Interviewer: What chemical problem does this site pose?

Designer: The target, a DUF5063 domain-containing protein from Bacteroidia, offers a mostly helical surface where nonpolar side chains lie among acids, bases and amides. A binder has to cover the greasy parts without stranding the polar ones. All the structures and binding effects here are computed, not measured.

Interviewer: The target sequence is: MKEQDSEHIAFSKAAIEFAAVANEYCNFIEGQQQYPLKAFLSTLQKLLPLLYLKTSMLPPIDDENAETPEKYLSEVDYNFLLGKLNNKLGQHDTFLEVFDQAMQFSETSVEQSISENLCDIYQDLKDFIFVYRMGTTELMNDALWECKNNFEEFWGQKLVNVLRAIHSLVYSEALNEEQTTDPRQKNKKGNNWVSKHFRNQESNEEFSDNDL

The starting binder, a 93-residue minibinder, is: DDDDDDDDDDEIFRLIFELIAEIEKRGGILSFLYIFIKTDKGEIIAELIAAMSPEQKEKFEKEILKKIREALRKGDSVRLLLLAELLDLVRSS

A model of the two together, with the target as the first chain:
């Protein structure tokens, strides 16, 4: 006998809290243009540890006859978002992965992309939220199982690596120096001609610095 | 005299959900994660729940689950977190 929705693991505190944080991550990534780079990274610095915590606190999830849930995110939607994040991060997008267990005598530092890692996490969470929002209790369970499994095997490590890269950016002075010393760095981010015009109006007389 | 009036239950539940809405107005998800229950309104909610009979708590849990499904459909992350805390409070009381 199953009394059953209210006691099902899919409606545990841990599961609902994970879903809320997963949804907030997805909304935040989708709304990235609302934030200048520094605010975007500072918020991610807090949101990523929270996501990791809530995912890691999920109890074991019953995989009896679990079916792989329907995928939601299209390749087109993924690439559109990736392009937006890549433009926002600019020269700050790449970092070297610190952990590489494939090579014992390694000359390998593996170059990684913050935008790609954020989108990979987003893809898994968006697919999860789509099913969890609309599904029966059984489908919600299967979505939780799949997302937790992918966390353990794929995006949990991506999250940790990206958080380390973001920490370095947030607490270094690289973002501050970029604002005060090189207008061409902002032009590189300027995928918007209006931004270029506004820079000329404000204090773009730093071009008068002119490496003459 | 033991007229368990559903209208009275509806008023108590409505009051609690109004208090949740007031807590929600305080900010985004990052501002609630560590101190949600410590508000004045959180204390009032806990007292109202503690006064419920077991039958009232069971009925209230069903209403909370309904609200959780609604918040899921709307994608309301802050509401989901607040409702998760409320559900836990009812289950543990």
């Amino acid at each position: 006998m199953k009394e059953q929705d209210s006691e099902h693991i899919a409606f545990s505190k841990a599961a609902i809290e994970f879903a809320a944080v997963a949804n907030e991550y997805c909304n935040f990534i989708e709304g990235q243009q609302q934030y200048p780079l520094k605010a975007f990274l500072s918020t991610l610095q807090k949101l990523l540890p929270l996501l990791y915590l809530k995912t890691s606190m999920l109890p074991p999830i019953d995989d009896e006859n679990a079916e792989t849930p329907e995928k939601y995110l299209s390749e087109v939607d993924y690439n559109f978002l990736l392009g937006k994040l890549n433009n926002k991060l600019g020269q700050h997008d790449t970092f070297l992965e610190v952990f590489d267990q494939a090579m014992q005598f390694s000359e390998t530092s593996v170059e990684q992309s913050i935008s790609e890692n954020l989108c990979d996490i987003y893809q898994d969470l968006k697919d999860f939220i789509f099913v969890y929002r609309m599904g029966t209790t059984e489908l919600m369970n299967d979505a939780l199982w799949e997302c937790k499994n992918n966390f353990e095997e794929f995006w949990g490590q991506k999250l940790v690596n990206v958080l380390r890269a973001i920490h370095s950016l947030v607490y270094s002075e690289a973002l501050n120096e970029e604002q005060t010393t090189d207008p061409r760095q902002k032009n590189k981010k300027g995928n918007n001609w209006v931004s270029k015009h506004f820079r000329n109006q404000e204090s773009n007389e730093e071009f008068s610095d002119n490496d003459l | 005299d033991d007229d368990d009036d559903d209208d009275d239950d509806d008023e108590i539940f409505r009051l609690i959900f109004e208090l949740i809405a007031e807590i929600e107005k305080r900010g985004g998800i990052l501002s609630f994660l560590y101190i949600f229950i410590k508000t004045d309104k959180g204390e009032i909610i806990a007292e109202l729940i503690a006064a419920m009979s077991p039958e009232q708590k069971e009925k209230f849990e069903k209403e909370i689950l309904k609200k959780i499904r609604e918040a899921l459909r709307k994608g309301d992350s802050v509401r989901l977190l607040l409702l998760a805390e409320l559900l836990d409070l009812v289950r543990s009381s």

How do they meet?

Designer: Mainly through the binder's helices 4 and 5, with its loop residues I29 and L30 alongside. Each mutant is made from the running best and compared with it.

Interviewer: Up, down or flat: predicted binding after S77→E?

Designer: Down. Binder S77, in helix 5, hydrogen-bonds to target N23 and E24 and to the backbone of A20 and E24. The mutant has no reliable pose. Glutamate probably suffers from losing the hydroxyl donor and bringing negative charge up to target E24.

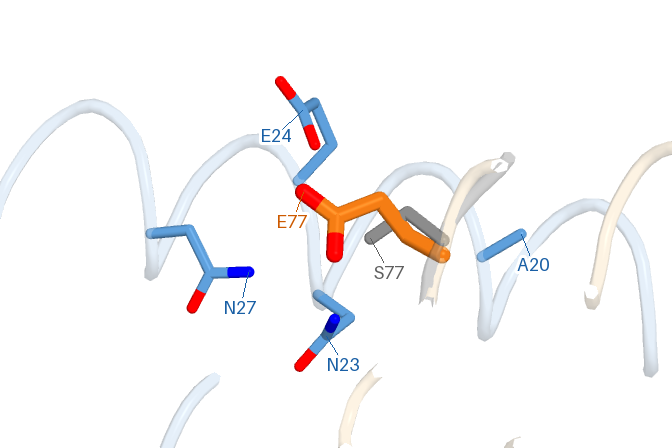
S77→E overlaid on the earlier pose near target A20, N23, E24 and N27, with the old side chain gray, the new one orange and target residues blue. The close-ups each come from a single predicted structure, whose polar contacts are dashed; the description keeps to bonds found in a majority of the models.

Interviewer: Is the L81→P mutant predicted to bind less well than the running best?

Designer: Yes, less well. Binder L81 rests against target E17, and with proline the model cannot settle on a complex. Proline lacks a backbone NH, so it likely distorts helix 5 as well as removing that packing.

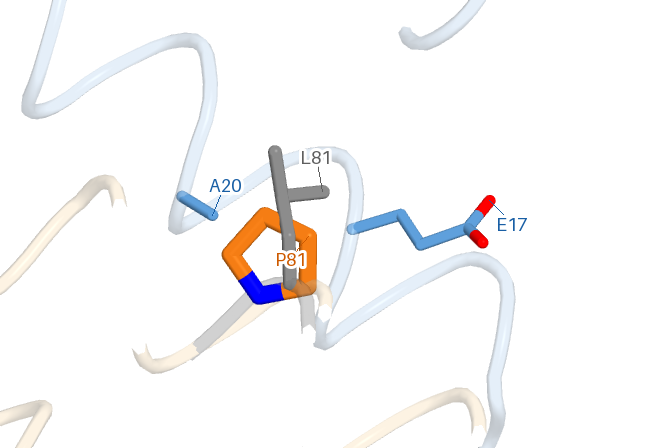
L81→P overlaid on the earlier pose near target E17 and A20.

Interviewer: With E61→T and A84→S together, is binding predicted to be tighter?

Designer: No, less tight. Binder E61, in helix 4, only grazes target S6, while A84, in helix 5, sits against target I16. No dependable pose emerges. A hydroxyl may be unwelcome beside isoleucine, but both new residues also favor helices less, and I can't separate their effects.

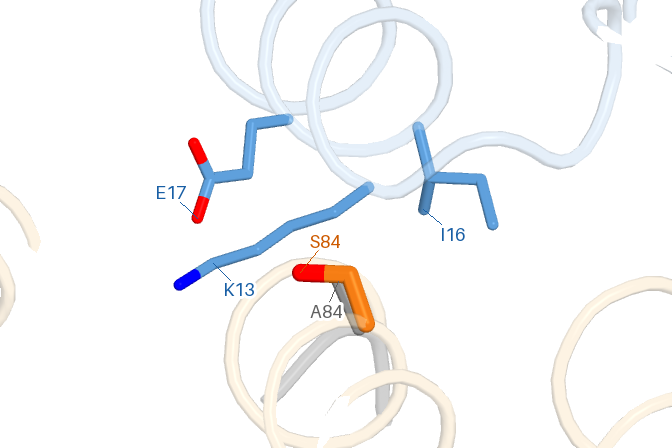
A84→S with target K13, I16 and E17.

Interviewer: Up, down or flat for R91→F?

Designer: Down, in the prediction. Binder R91, near the end of helix 5, hydrogen-bonds to the backbone of target S6 and F11. A phenyl ring cannot donate those bonds, which may be why this mutant's placement is uncertain.

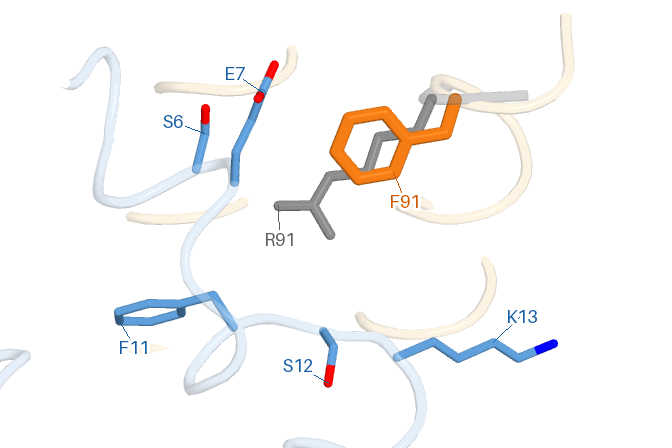
R91→F overlaid on the earlier pose near target S6, E7, F11, S12 and K13.

Interviewer: Is L33→E expected to bind less well?

Designer: No, better, and it becomes the running best. Binder L33, in helix 2, lies against target L50, whereas the glutamate has no lasting partner. Elsewhere, binder I68 gains packing on target F11, and binder R69 gains a salt bridge to target D5 and a hydrogen bond to T137. The benefit may be indirect, through a better seating of helix 4.

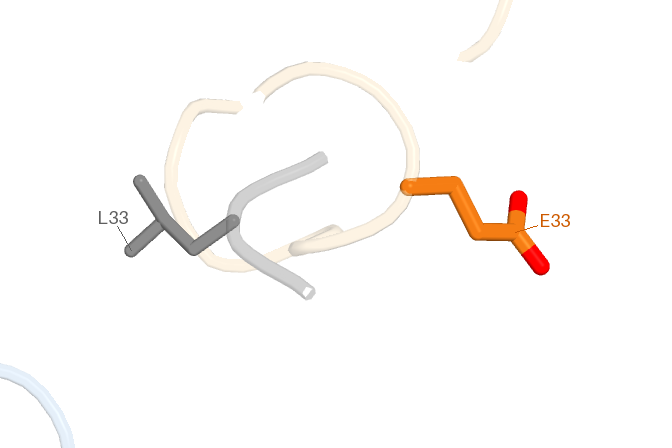
L33→E with the old binder overlaid on the new pose and no target residue close enough to draw.

Interviewer: Does S77→N bind more tightly than the running best in the model?

Designer: Yes, more tightly, so it carries forward. Asparagine gives up serine's bonds to the target backbone, but still hydrogen-bonds to target N23 and E24 and now packs against A20 and N23 as well as E24. A neutral amide that both donates and accepts seems to fill this spot better. Binder G75 loses its backbone bond to target N23, while binder E33 gains a salt bridge to target K54.

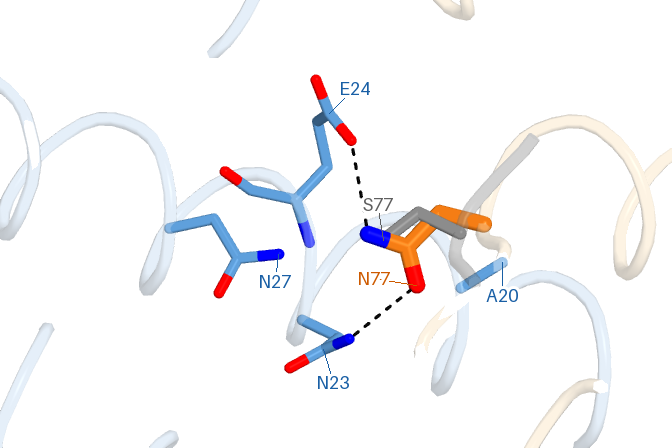
S77→N with target A20, N23, E24 and N27.

Interviewer: Up, down or flat: predicted binding after R73→M?

Designer: Flat, so the running best stays. Binder R73, in helix 4, lies against target M134 and bonds through its backbone to target R133. Methionine packs on R133 instead. Binder I68 also leaves target F11, and binder E58 nears the like-charged target E3. The arginine's charge appears dispensable.

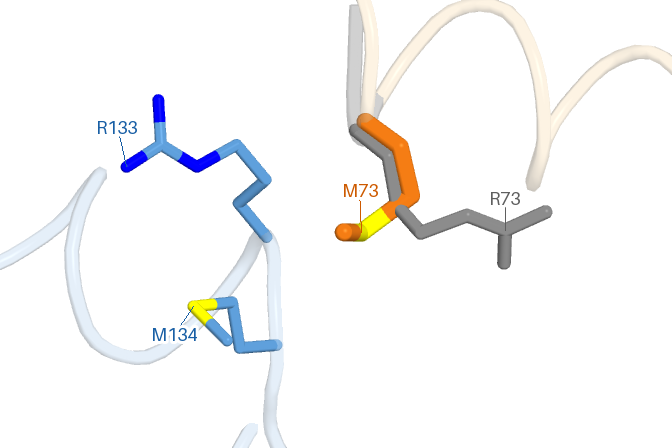
R73→M with target R133 and M134.

Interviewer: Is D88→Y predicted to bind less well?

Designer: No, just as well, and it isn't kept. Binder D88, in helix 5, both packs against target K13 and forms a salt bridge with it. Tyrosine retains only the packing. A ring along the lysine's carbon chain may make up for the lost ion pair.

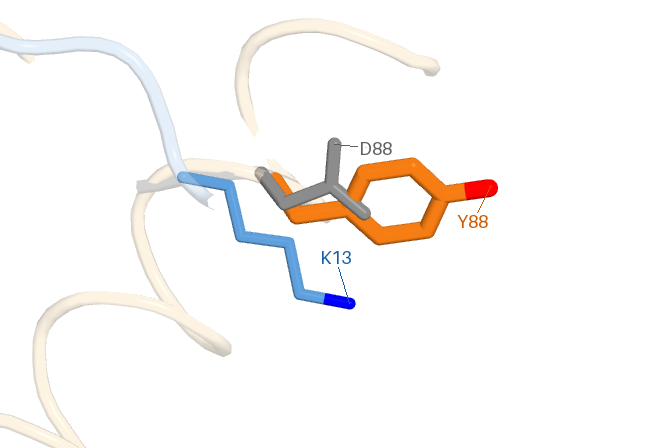
D88→Y with target K13.

Interviewer: Do E33→D and L80→V together give tighter predicted binding?

Designer: No, less tight. The shorter acid at binder position 33 loses the bridge to target K54, though it also escapes the like charge of target E17. In helix 5, binder L80 spans target I16 and A20, but valine reaches only A20. Binder I68 and R69 leave target F11, with R69 turning toward target Y132, R133 and M140. Either shortening could be responsible.

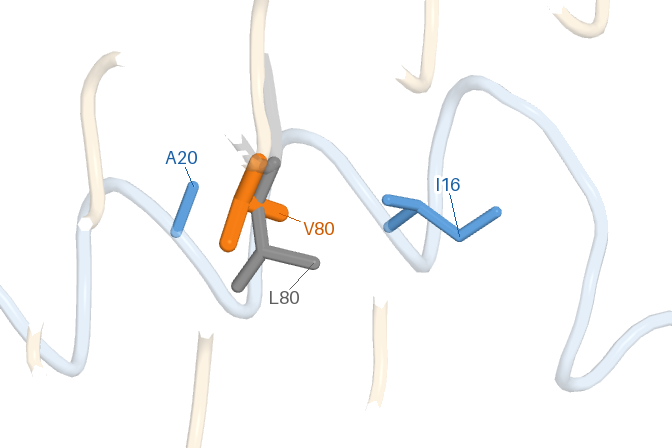
L80→V with target I16 and A20.

Interviewer: Up, down or flat for R69→I?

Designer: Predicted flat, so arginine stays. Binder R69, in helix 4, pairs with target D5 and leans on F11. Isoleucine drops the salt bridge and packs on target F11 and G135, while binder I68 slips off F11. That charge pair seems to add little that packing cannot replace.

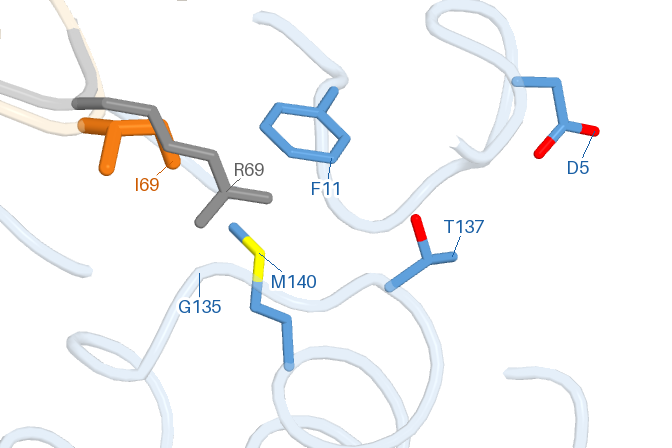
R69→I with target D5, F11, G135, T137 and M140.

Interviewer: Is the mutant with E33→Y and L87→M expected to bind less well?

Designer: Yes, far less well. Tyrosine at binder position 33 gives up the bridge to target K54 and finds no stable replacement. Binder L87, in helix 5, brushes target F11 and I16, while methionine brushes S6. The binder shifts, and its R91 loses the bond to the target F11 backbone. That displacement may matter, but I can't assign it to either mutation.

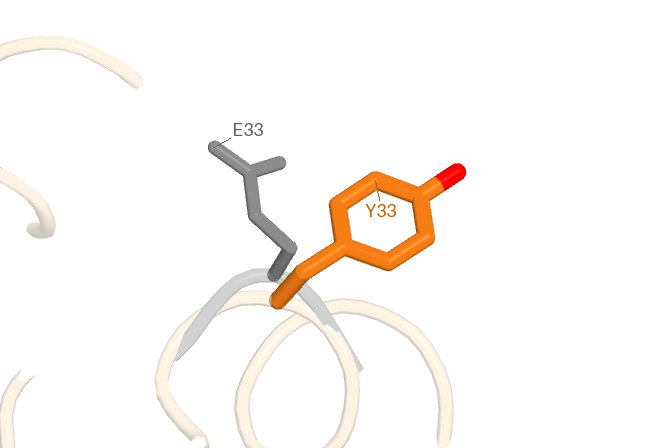
E33→Y with the old binder overlaid on the new pose and no target residue close enough to draw.

Interviewer: Does N77→L bind more tightly in the model?

Designer: No, far less tightly, and without a trustworthy pose. Leucine is close to asparagine in size but cannot hydrogen-bond to target N23 or E24. Filling the space is apparently not enough when it leaves those polar groups without a partner.

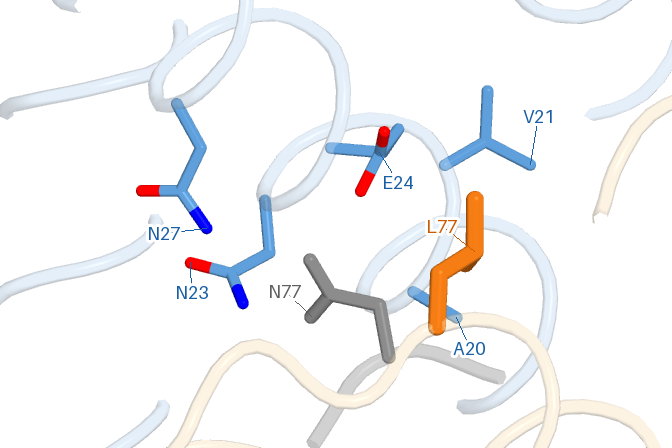
N77→L with target A20, V21, N23, E24 and N27.

Interviewer: Up, down or flat: predicted binding after L80→V alone?

Designer: Down. Valine again keeps target A20 and loses I16. Binder I68 and R69 come off target F11 and the bridge to target K54 goes, despite new contacts from binder L72 to target A19 and N23. Leucine's reach seems to matter. This mutation could account for the earlier pair's decline, leaving the effect of E33→D unresolved.

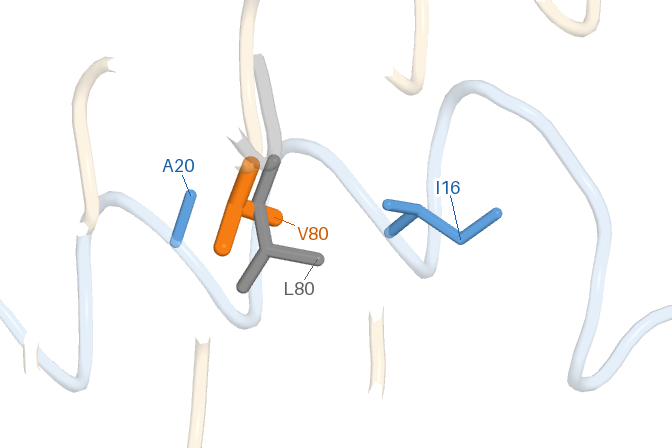
L80→V with target I16 and A20.

Interviewer: Are I29→R and N77→M together predicted to bind less well?

Designer: Yes, far less well. Binder I29 lies against target V21 and E24, and N77 bonds to target N23 and E24. The mutant finds no convincing placement. Methionine, like leucine, lacks the amide's hydrogen bonding, a plausible cause, though the arginine may contribute.

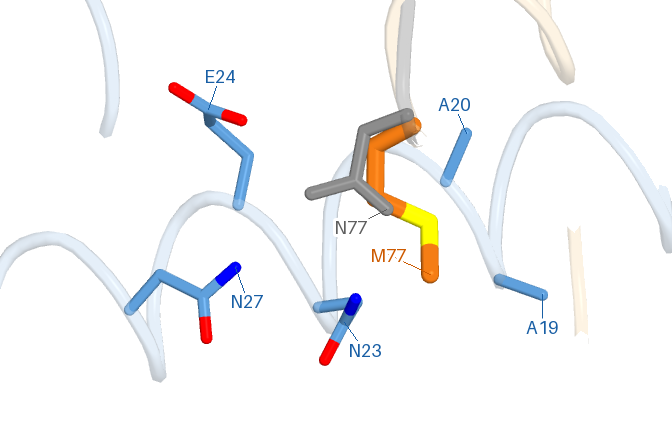
N77→M overlaid on the earlier pose near target A19, A20, N23, E24 and N27.

Interviewer: Do I37→Y and I68→V give tighter predicted binding?

Designer: Yes, tighter, and both join the running best. Binder position 37, in helix 2, has no persistent target contact with either residue. Binder I68 touches target F11 and I16, whereas valine keeps only I16, and binder I29 loses target V21. The contacts don't explain the gain, and neither mutation can be credited alone.

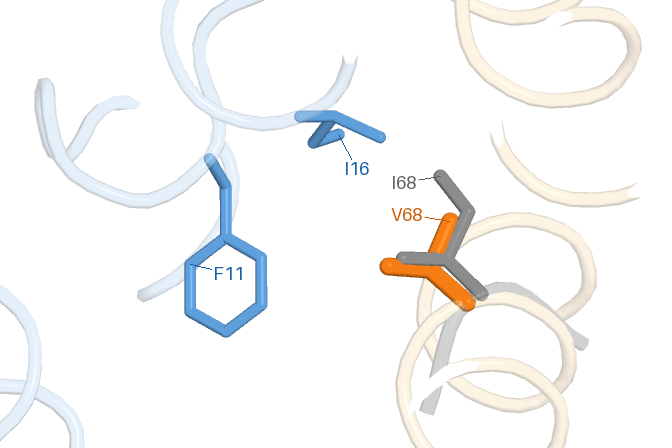
I68→V with target F11 and I16.

Interviewer: Up, down or flat for I29→N with L72→W?

Designer: Far down, as predicted by the model. Binder position 29 trades target E24 for H197. Binder L72, in helix 4, nestles against target Y132 and R133, and tryptophan adds A19, N23 and I129. But binder L30 loses target K46, and binder R69 and R73 lose their bonds to target G135 and R133. The big ring may prop the surfaces apart, or the polar asparagine may unseat the loop.

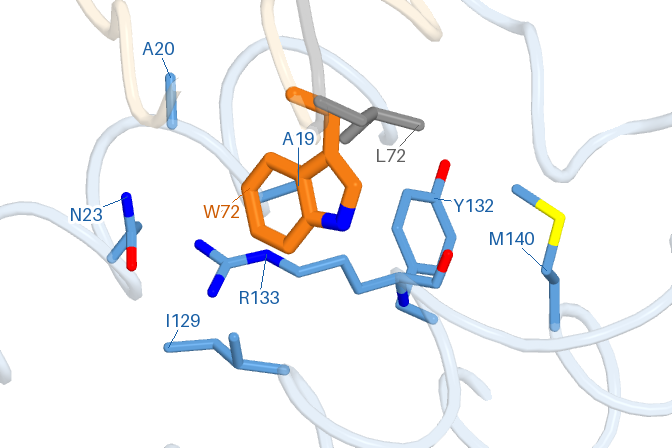
L72→W with target A19, A20, N23, I129, Y132, R133 and M140.

Interviewer: Is R69→M expected to bind less well?

Designer: No, just as well, and it isn't adopted. In this design, binder R69 lies on target F11 and hydrogen-bonds to T137 and the G135 backbone. Methionine only packs on G135, the pose moves, and binder R73 loses its backbone bond to target R133. As with isoleucine, the arginine's polar contacts look replaceable.

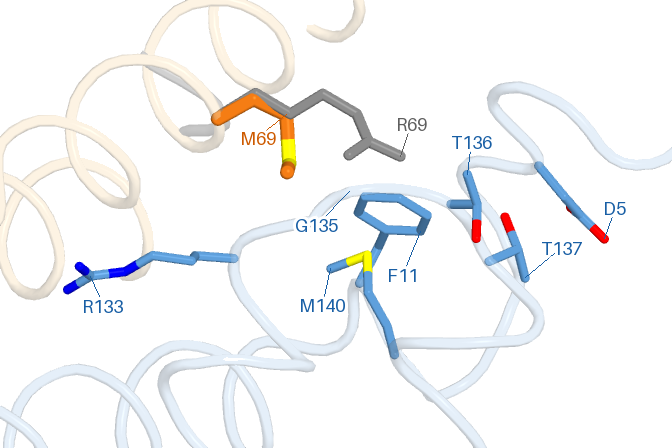
R69→M with target D5, F11, R133, G135, T136, T137 and M140.

Interviewer: Does L30→F bind more tightly in the model?

Designer: Yes, more tightly, and it is kept. Binder L30 lies against target K46 and L47. Phenylalanine holds both and extends to L50, so the larger ring probably covers more of this nonpolar patch.

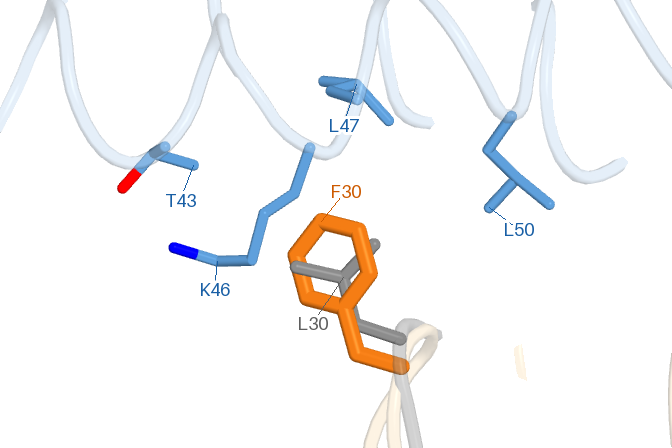
L30→F with target T43, K46, L47 and L50.

Interviewer: Which design is best overall?

Designer: That one, carrying L30→F, L33→E, I37→Y, I68→V and S77→N. It is predicted to bind far better than the start, with a confidently modelled interface.

Its sequence is: DDDDDDDDDDEIFRLIFELIAEIEKRGGIFSFEYIFYKTDKGEIIAELIAAMSPEQKEKFEKEILKKVREALRKGDNVRLLLLAELLDLVRSS

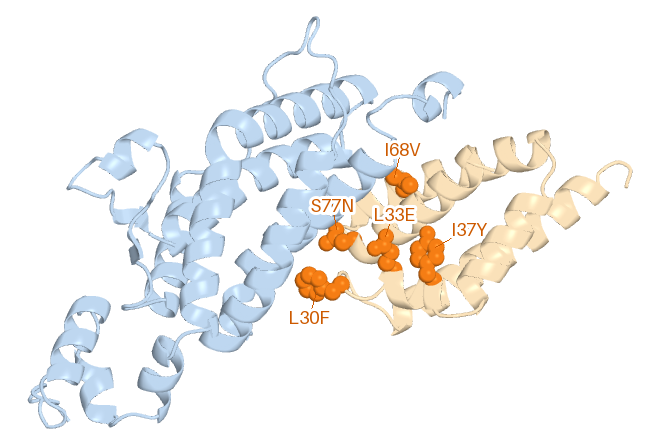
The final complex, with the target pale blue, the binder pale orange and side chains that differ from the start as orange spheres.

Interviewer: So what does this target want from a binder?

Designer: The predictions favor an intact helix 5 carrying a compact, neutral hydrogen-bonder at binder position 77, preferably asparagine, for target N23 and E24. They favor leucine's reach at 80 across target I16 and A20, packing from binder L81, and arginine at 91 for the target backbone at S6 and F11. In the loop, they favor an aromatic ring at 30 against target K46, L47 and L50.

Helix 4 adds nonpolar packing from binder L65, V68 and L72. Glutamate is preferred to leucine at 33, perhaps indirectly, while 69, 73 and 88 tolerate the uncharged replacements tried.

The predictions disfavor acidic or greasy side chains at 77, valine at 80, proline at 81 and phenylalanine at 91. Serine at 84 and tryptophan at 72 are suspect too, though each was seen only alongside another mutation.